Researcher: What surface does the nanobody cover on this target, a TIGR03067 domain-containing protein from a Candidatus Rokubacteria bacterium? These are the sequences.

Target: MSGARGLMLSSALLLFSCASLHSPVAIPNTQTLAGAWHGRVSGFAGHAMAVMTIADTGAYSGTMFLDAGDKPFQGAIVVVDSGRVRYQGTLGNGIVRLEQRGGTQVLRFVQDGGGGGASFSRPP

Starting nanobody: QVQLQESGGGSVQPGGSLTLSCAASGYTSSILLMGWFRQAPGKENEGVAAILPSTGDTTYADSVKGRFTISRDNAKDTVYLRMNSLKPEDTAIYYCASQTYDPVEKKLYRYWGQGTQVTVSS

Folding the sequences together gives this model.
């Protein structure tokens, strides 16, 4: 291995950006997620801007902005065994993560099998 | 409740430019999204562009990408649609819209302006 590749330990400087991006935040119940969220839904059809509200029960509904007009979506967030959090509904099924990014919380839907998901934040 | 008022519509020759404005008033602190929709004669309403106020993220319909720009001023209560390289098929009534959250009722509401006409003709 050449020393230039060892000096590409500027990749070690990239560790700062990777290691410090997000901190996990616990989701003890769905009430902690209640309220308004906005962000993007991603998948095979590309990306769509979206708004969403989550009820205390974990039921969610929202709207994606698409070329042909708005498209509604809905589903539920459930807390399962060992405090794992999942979503299910018209956006698909997967895991839910809440992450702290600086002063902002980001709610992520990570679709089972990959290839899709969503990312939401709260308005200020 | 939120009130939206559009301005800046008018007639222009093909290739011309116009800028639409949308001023929001009322309970504007809960606006999650602002955007523009249009309806041409005999056609369905279609989304044109939208912006998320808190992040500045934008999205555009494919038919307007590269020609239209949505933006928001520092006051966050006004959005603009700068339309360049206008074509006859851009002729429509343009509507401003918002998605707004009511934290008491815990519901999303869509508010619309009254619309402003854009006509592109030779």
């Amino acid at each position: 291995m050449s020393g230039a590749r060892g000096l590409m330990l500027s990749s070690a400087l990239l560790l700062f950006s990777c290691a410090s991006l997000h901190s996990p935040v616990a989701i003890p119940n769905t009430q902690t997620l209640a309220g308004a969220w906005h962000g993007r839904v991603s998948g095979f059809a590309g990306h769509a801007m979206a708004v969403m509200t989550i009820a205390d029960t974990g039921a969610y509904s929202g709207t994606m902005f698409l070329d042909a007009g708005d498209k509604p979506f809905q589903g539920a967030i459930v807390v399962v065994d060992s405090g794992r959090v999942r979503y299910q509904g018209t956006l698909g099924n997967g895991i839910v993560r809440l992450e702290q990014r600086g002063g902002t919380q980001v709610l992520r839907f990570v679709q089972d099998g990959g290839g899709g998901g969503a990312s939401f934040s709260r308005p200020p | 409740q939120v009130q939206l008022q559009e301005s800046g519509g008018g007639s222009v020759q093909p290739g011309g430019s116009l800028t639409l404005s949308c001023a929001a008033s009322g309970y504007t602190s809960s606006i999650l999204l602002m955007g523009w929709f249009r309806q041409a004669p005999g056609k369905e309403n279609e989304g044109v562009a939208a912006i998320l106020p808190s992040t500045g993220d934008t999205t555009y319909a494919d038919s307007v990408k590269g020609r239209f720009t949505i933006s928001r001023d520092n006051a966050k209560d006004t959005v603009y649609l700068r339309m360049n390289s206008l074509k006859p098929e851009d002729t429509a009534i343009y509507y401003c819209a918002s998605q707004t959250y009511d934290p008491v009722e815990k519901k999303l509401y869509r508010y619309w302006g009254q619309g402003t006409q854009v006509t592109v003709s030779s």

Modeller: It covers several strands and their neighbouring loops. The target's M49, V51 and F65 form a hydrophobic patch, flanked by H38 and the charged R40, D56 and D70. Numbering is sequential along each chain, with no antibody scheme. All structures and outcomes here are computed, and none comes from an experiment.

Researcher: Each candidate is compared with the template, the best design so far. What about Y101->K in the binder's CDR3, where tyrosine rests on the target's G35, A36 and T53?

Modeller: Computed binding goes down, and no reliable pose emerges. A flexible, charged chain probably covers these small residues less well than a flat ring.

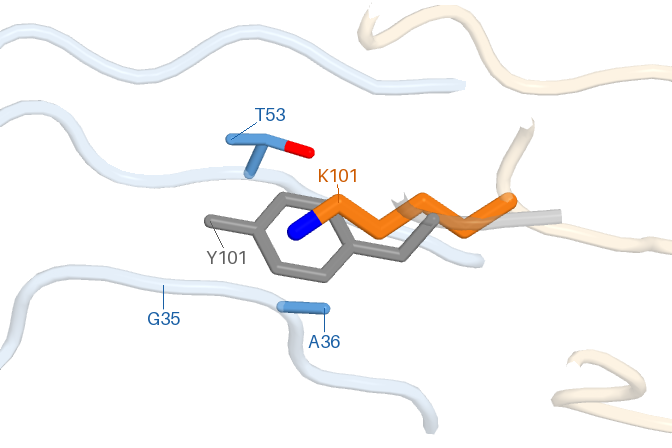
Y101->K beside the target's G35, A36 and T53, with the old side chain gray, the new one orange and target residues blue. These views use one predicted model apiece and draw its polar contacts as dashes; the text goes by what most predictions agree on, which may be fewer bonds.

Researcher: And I51->V/T58->Y in CDR2? The binder's I51 grazes the target's M49, and T58 makes a backbone hydrogen bond with the target's R40.

Modeller: The pair is predicted to weaken binding and leaves the placement uncertain. Tyrosine might disturb the loop near R40, but the two effects cannot be separated.

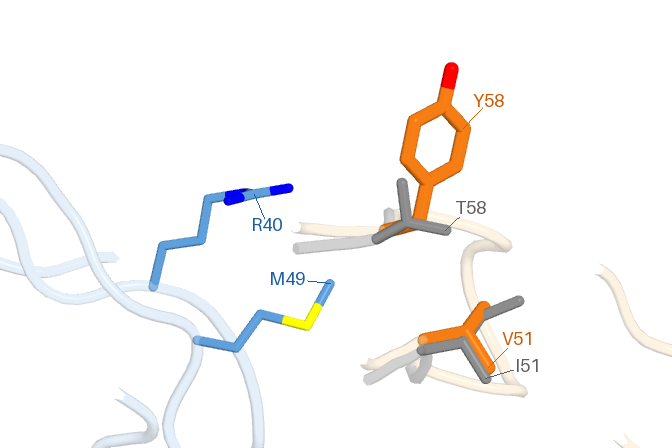
I51->V/T58->Y near the target's R40 and M49.

Researcher: What of L52->G/Y101->F? The CDR2 leucine lies against the target's H38, G39 and M49, and the tyrosine against G35, A36 and T53.

Modeller: This candidate is less likely to bind, by the model, and has no dependable pose. Glycine removes a whole packing side chain while phenylalanine drops only a hydroxyl, so I suspect the former, without proof.

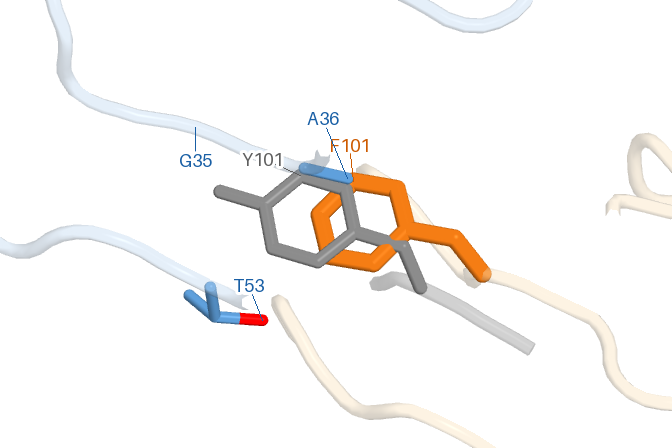
Y101->F beside the target's G35, A36 and T53.

Researcher: In CDR1, L32 touches the target's A36, H38, V51 and P123, and its backbone hydrogen-bonds to H38. How does L32->W fare?

Modeller: It is a predicted loss, with no settled pose. The space among those residues may be too tight for tryptophan.

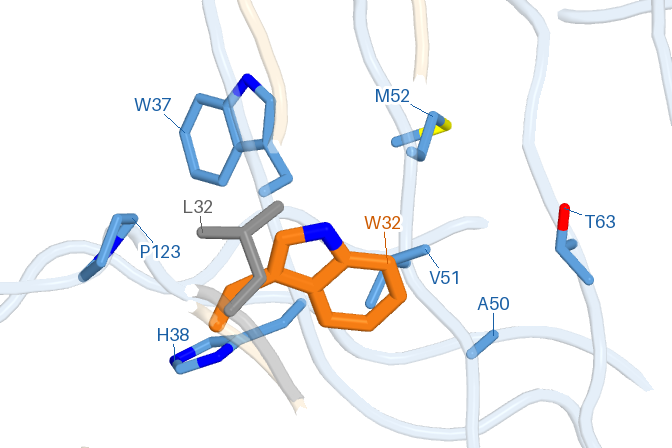
L32->W laid onto the template's pose, among the target's W37, H38, A50, V51, M52, T63 and P123.

Researcher: D57->I changes the CDR2 aspartate that forms a salt bridge with the target's R40. What follows?

Modeller: It is predicted to destabilize the complex, and the arrangement becomes unclear. Isoleucine cannot pair with arginine's charge, which plausibly explains the loss.

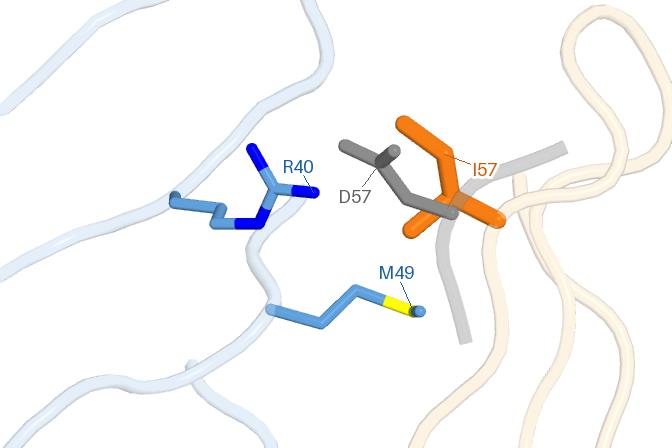
D57->I near the target's R40 and M49.

Researcher: And L33->M/D57->F? The CDR1 leucine sits on the target's M49 and V51, and the aspartate pairs with R40.

Modeller: Computed binding falls, without a trustworthy pose. Losing the salt bridge again could be enough, so this says little about methionine.

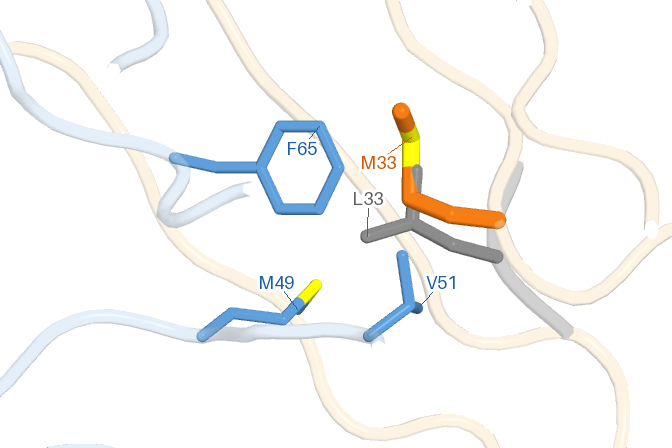
L33->M near the target's M49, V51 and F65.

Researcher: The template is still the starting design. What does Y101->H do to the contact with the target's G35, A36 and T53?

Modeller: Predicted binding is about unchanged, so the template stays. Histidine covers G35 and A36 and hydrogen-bonds to T53, suggesting that another flat ring can serve. Elsewhere, a hydrogen bond to the target's T63 appears, while the binder's backbone bonds to H38 and R40 disappear.

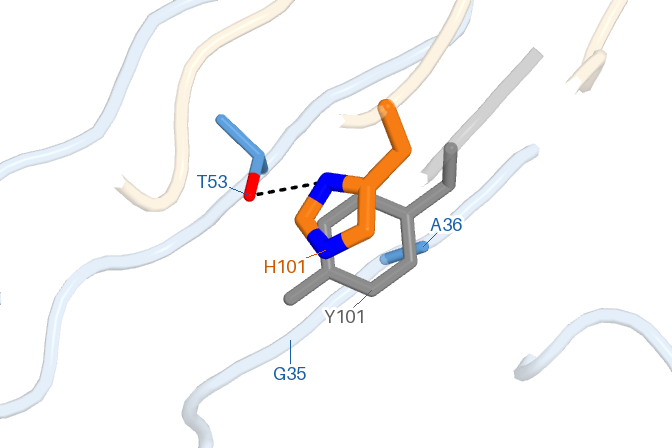
Y101->H beside the target's G35, A36 and T53.

Researcher: Take A97->R/K106->R in CDR3. The alanine has no steady target contact, and the lysine forms a salt bridge with the target's D56.

Modeller: Computed binding goes up, and this becomes the template. R97 lies against the target's F65 and forms a salt bridge with D70, while R106 keeps the link to D56. The added charge pair is the likelier cause, though both mutations arrive together.

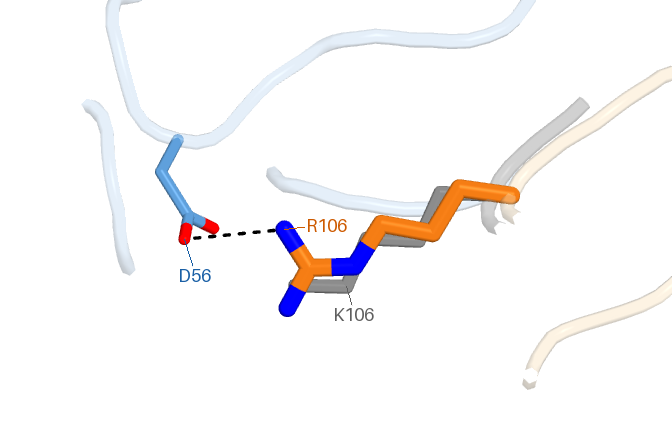
K106->R beside the target's D56.

Researcher: The binder's L33 now touches the target's M49 and F65. What about L33->Q?

Modeller: The model finds it less likely to bind and cannot place it reliably. A polar amide probably suits these greasy neighbours poorly.

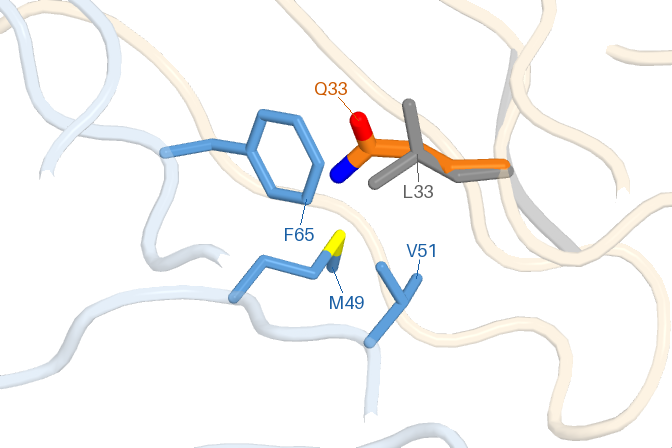
L33->Q laid onto the template's pose, near the target's M49, V51 and F65.

Researcher: And L32->N/Q99->W? The leucine meets the target's A36, V51 and P123, with its backbone bonded to H38, and the CDR3 glutamine meets V51 and F65.

Modeller: That is a large predicted loss, with no convincing pose. Asparagine may give up hydrophobic packing, and tryptophan may crowd the interface. Either or both could be responsible.

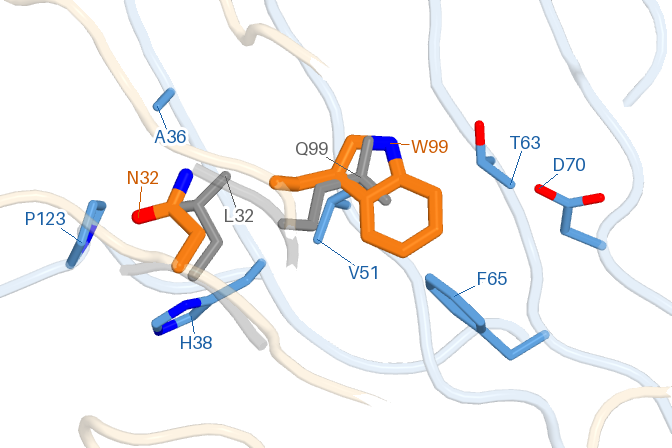
L32->N/Q99->W among the target's A36, H38, V51, T63, F65, D70 and P123.

Researcher: S30 in CDR1 touches the target's P123. How does S30->R compare?

Modeller: Computed binding holds roughly level, and the mutation is not kept. Arginine finds no lasting partner on the target, so this edge contact seems to matter little.

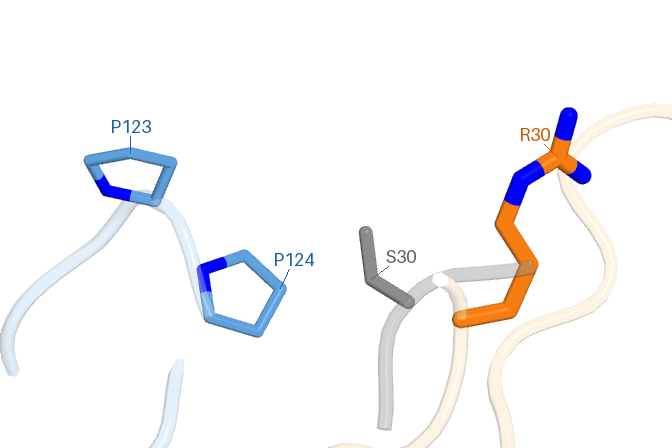
S30->R near the target's P123 and P124.

Researcher: What happens with Q99->Y, where glutamine touches the target's V51 and F65?

Modeller: It is predicted to strengthen binding and joins the template. Tyrosine contacts V51, T63 and F65 and hydrogen-bonds to D70, while the binder's R97 leaves F65. More nonpolar surface against the hydrophobic patch may be what helps.

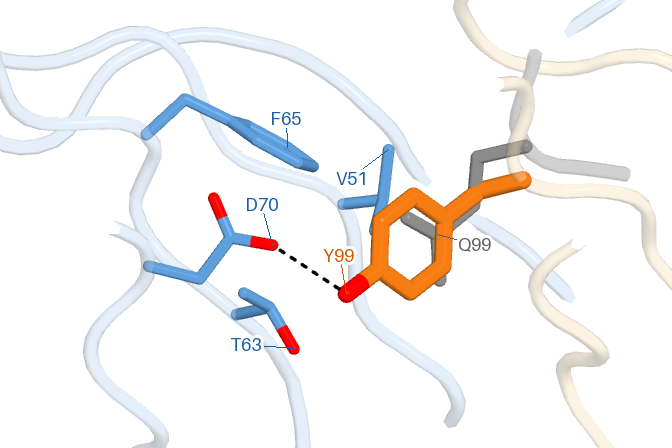
Q99->Y among the target's V51, T63, F65 and D70.

Researcher: And I51->V/R97->Y? The isoleucine only brushes the target's M49, and the arginine pairs with D70.

Modeller: Computed binding drops. Valine still brushes M49, whereas tyrosine loses the salt bridge and scarcely reaches F65. That points to the charge at binder position 97, although valine's effect is not isolated.

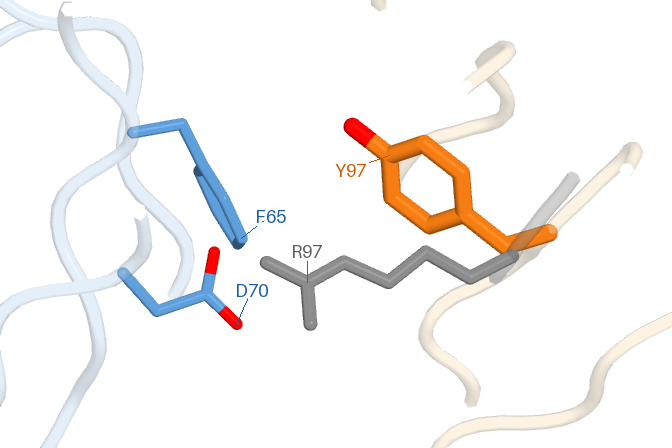
R97->Y near the target's F65 and D70.

Researcher: The binder's L52 now rests on the target's H38 and M49. What does L52->W do?

Modeller: It is predicted to destabilize the complex greatly, and no clear pose remains. The double ring is probably too bulky for this spot.

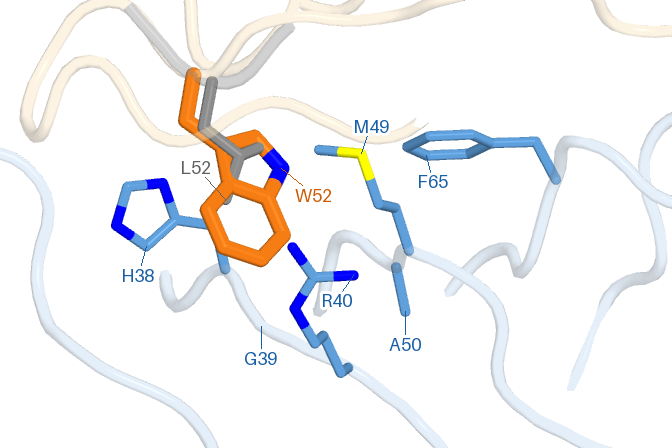
L52->W among the target's H38, G39, R40, M49, A50 and F65.

Researcher: What about L52->F/R106->K, changing that same leucine on H38 and M49, and the arginine paired with the target's D56?

Modeller: This is a predicted gain, and both mutations enter the template. Phenylalanine covers H38, G39 and M49, and lysine keeps the D56 bridge. The binder's L32 and S54 lose their hydrogen bonds to H38, so better packing may outweigh those bonds.

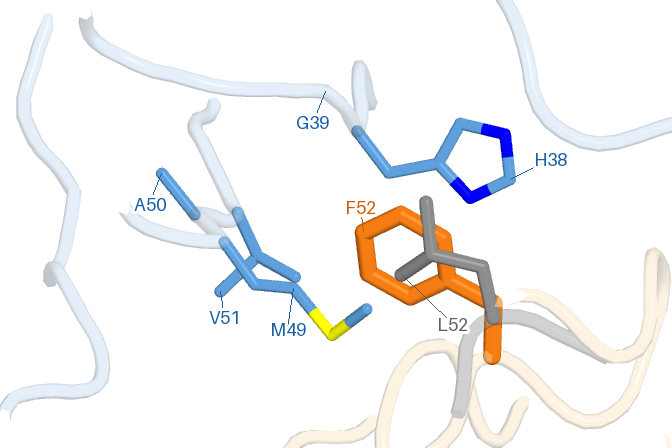
L52->F among the target's H38, G39, M49, A50 and V51.

Researcher: How does F52->L alone fare, replacing the ring on the target's H38, G39 and M49?

Modeller: Binding is predicted to weaken, which shows that phenylalanine itself contributes in the model. Leucine touches the same residues and the H38 bonds return. However, the binder's A50 and T59 leave the target's F65, and F37 leaves G69, even as L33 gains F65. The ring may seat the whole binder better.

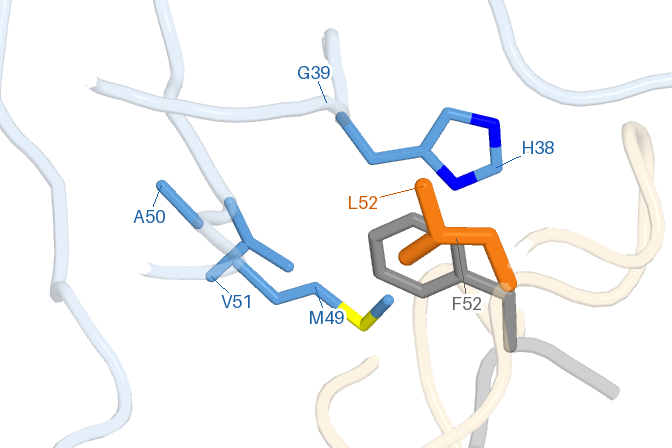
F52->L among the target's H38, G39, M49, A50 and V51.

Researcher: And F52->H, at that same contact with H38, G39 and M49?

Modeller: It is less likely to bind, by the model, so F52 stays. Histidine touches H38 and M49 and hydrogen-bonds to the G39 backbone, while the binder's D62 loses its backbone bond to the target's D67. A smaller, polar ring seems a poorer match for methionine.

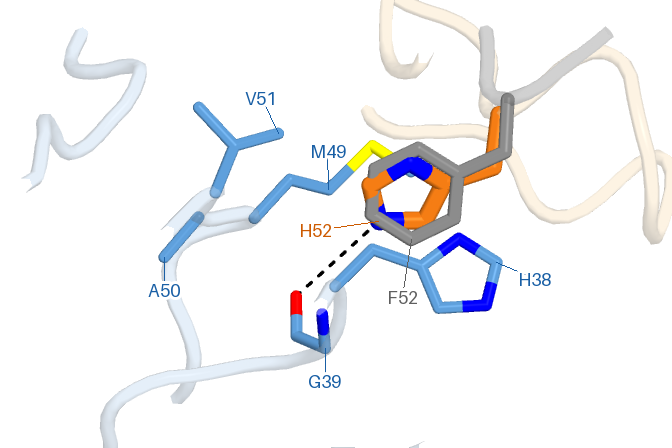
F52->H among the target's H38, G39, M49, A50 and V51.

Researcher: The binder's Y99 contacts the target's V51, T63 and D70, hydrogen-bonding to the last. What does Y99->I give?

Modeller: It is predicted to stabilize the complex and becomes the template. Isoleucine touches only V51, and the binder's L32 loses contact with the target's A36. These contacts do not explain the gain, but tyrosine's hydrogen bond is evidently dispensable.

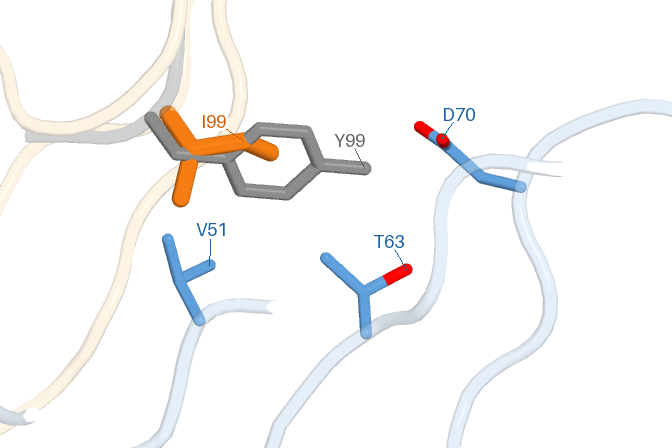
Y99->I near the target's V51, T63 and D70.

Researcher: Which design is best overall?

Modeller: That last one, which carries L52->F/A97->R/Q99->I relative to the start. It is far more likely to bind, by the model, and its interface is predicted with confidence.

Final nanobody: QVQLQESGGGSVQPGGSLTLSCAASGYTSSILLMGWFRQAPGKENEGVAAIFPSTGDTTYADSVKGRFTISRDNAKDTVYLRMNSLKPEDTAIYYCRSITYDPVEKKLYRYWGQGTQVTVSS

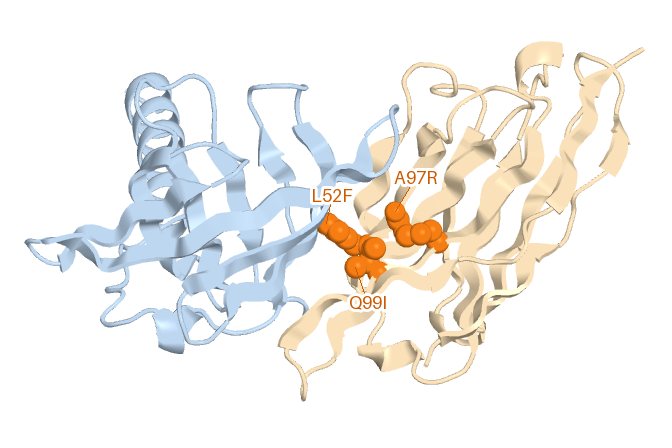
The final complex, with the target pale blue, the binder pale orange and side chains that differ from the start as orange spheres.

Researcher: What does this target want from a binder?

Modeller: The predictions favor a hydrophobic centre with matched charges around it. The binder's L32, L33, I99 and L108 gather on the target's V51, while framework F37 helps cover F65. Binder position 52 does best with phenylalanine over H38, G39 and M49. Position 101 accepts a flat ring, tyrosine or histidine, against G35, A36 and T53.

Around that centre, the binder's D57 pairs with the target's R40, R97 and R110 pair with D70, and lysine or arginine at 106 pairs with D56.

The predictions argue against tryptophan at binder positions 32 or 52, glutamine at 33, histidine at 52, lysine at 101, and removing the charge at 57 or, less certainly, 97. An extra hydrogen bond does not by itself promise better predicted binding, and the fit of nonpolar side chains appears to matter more.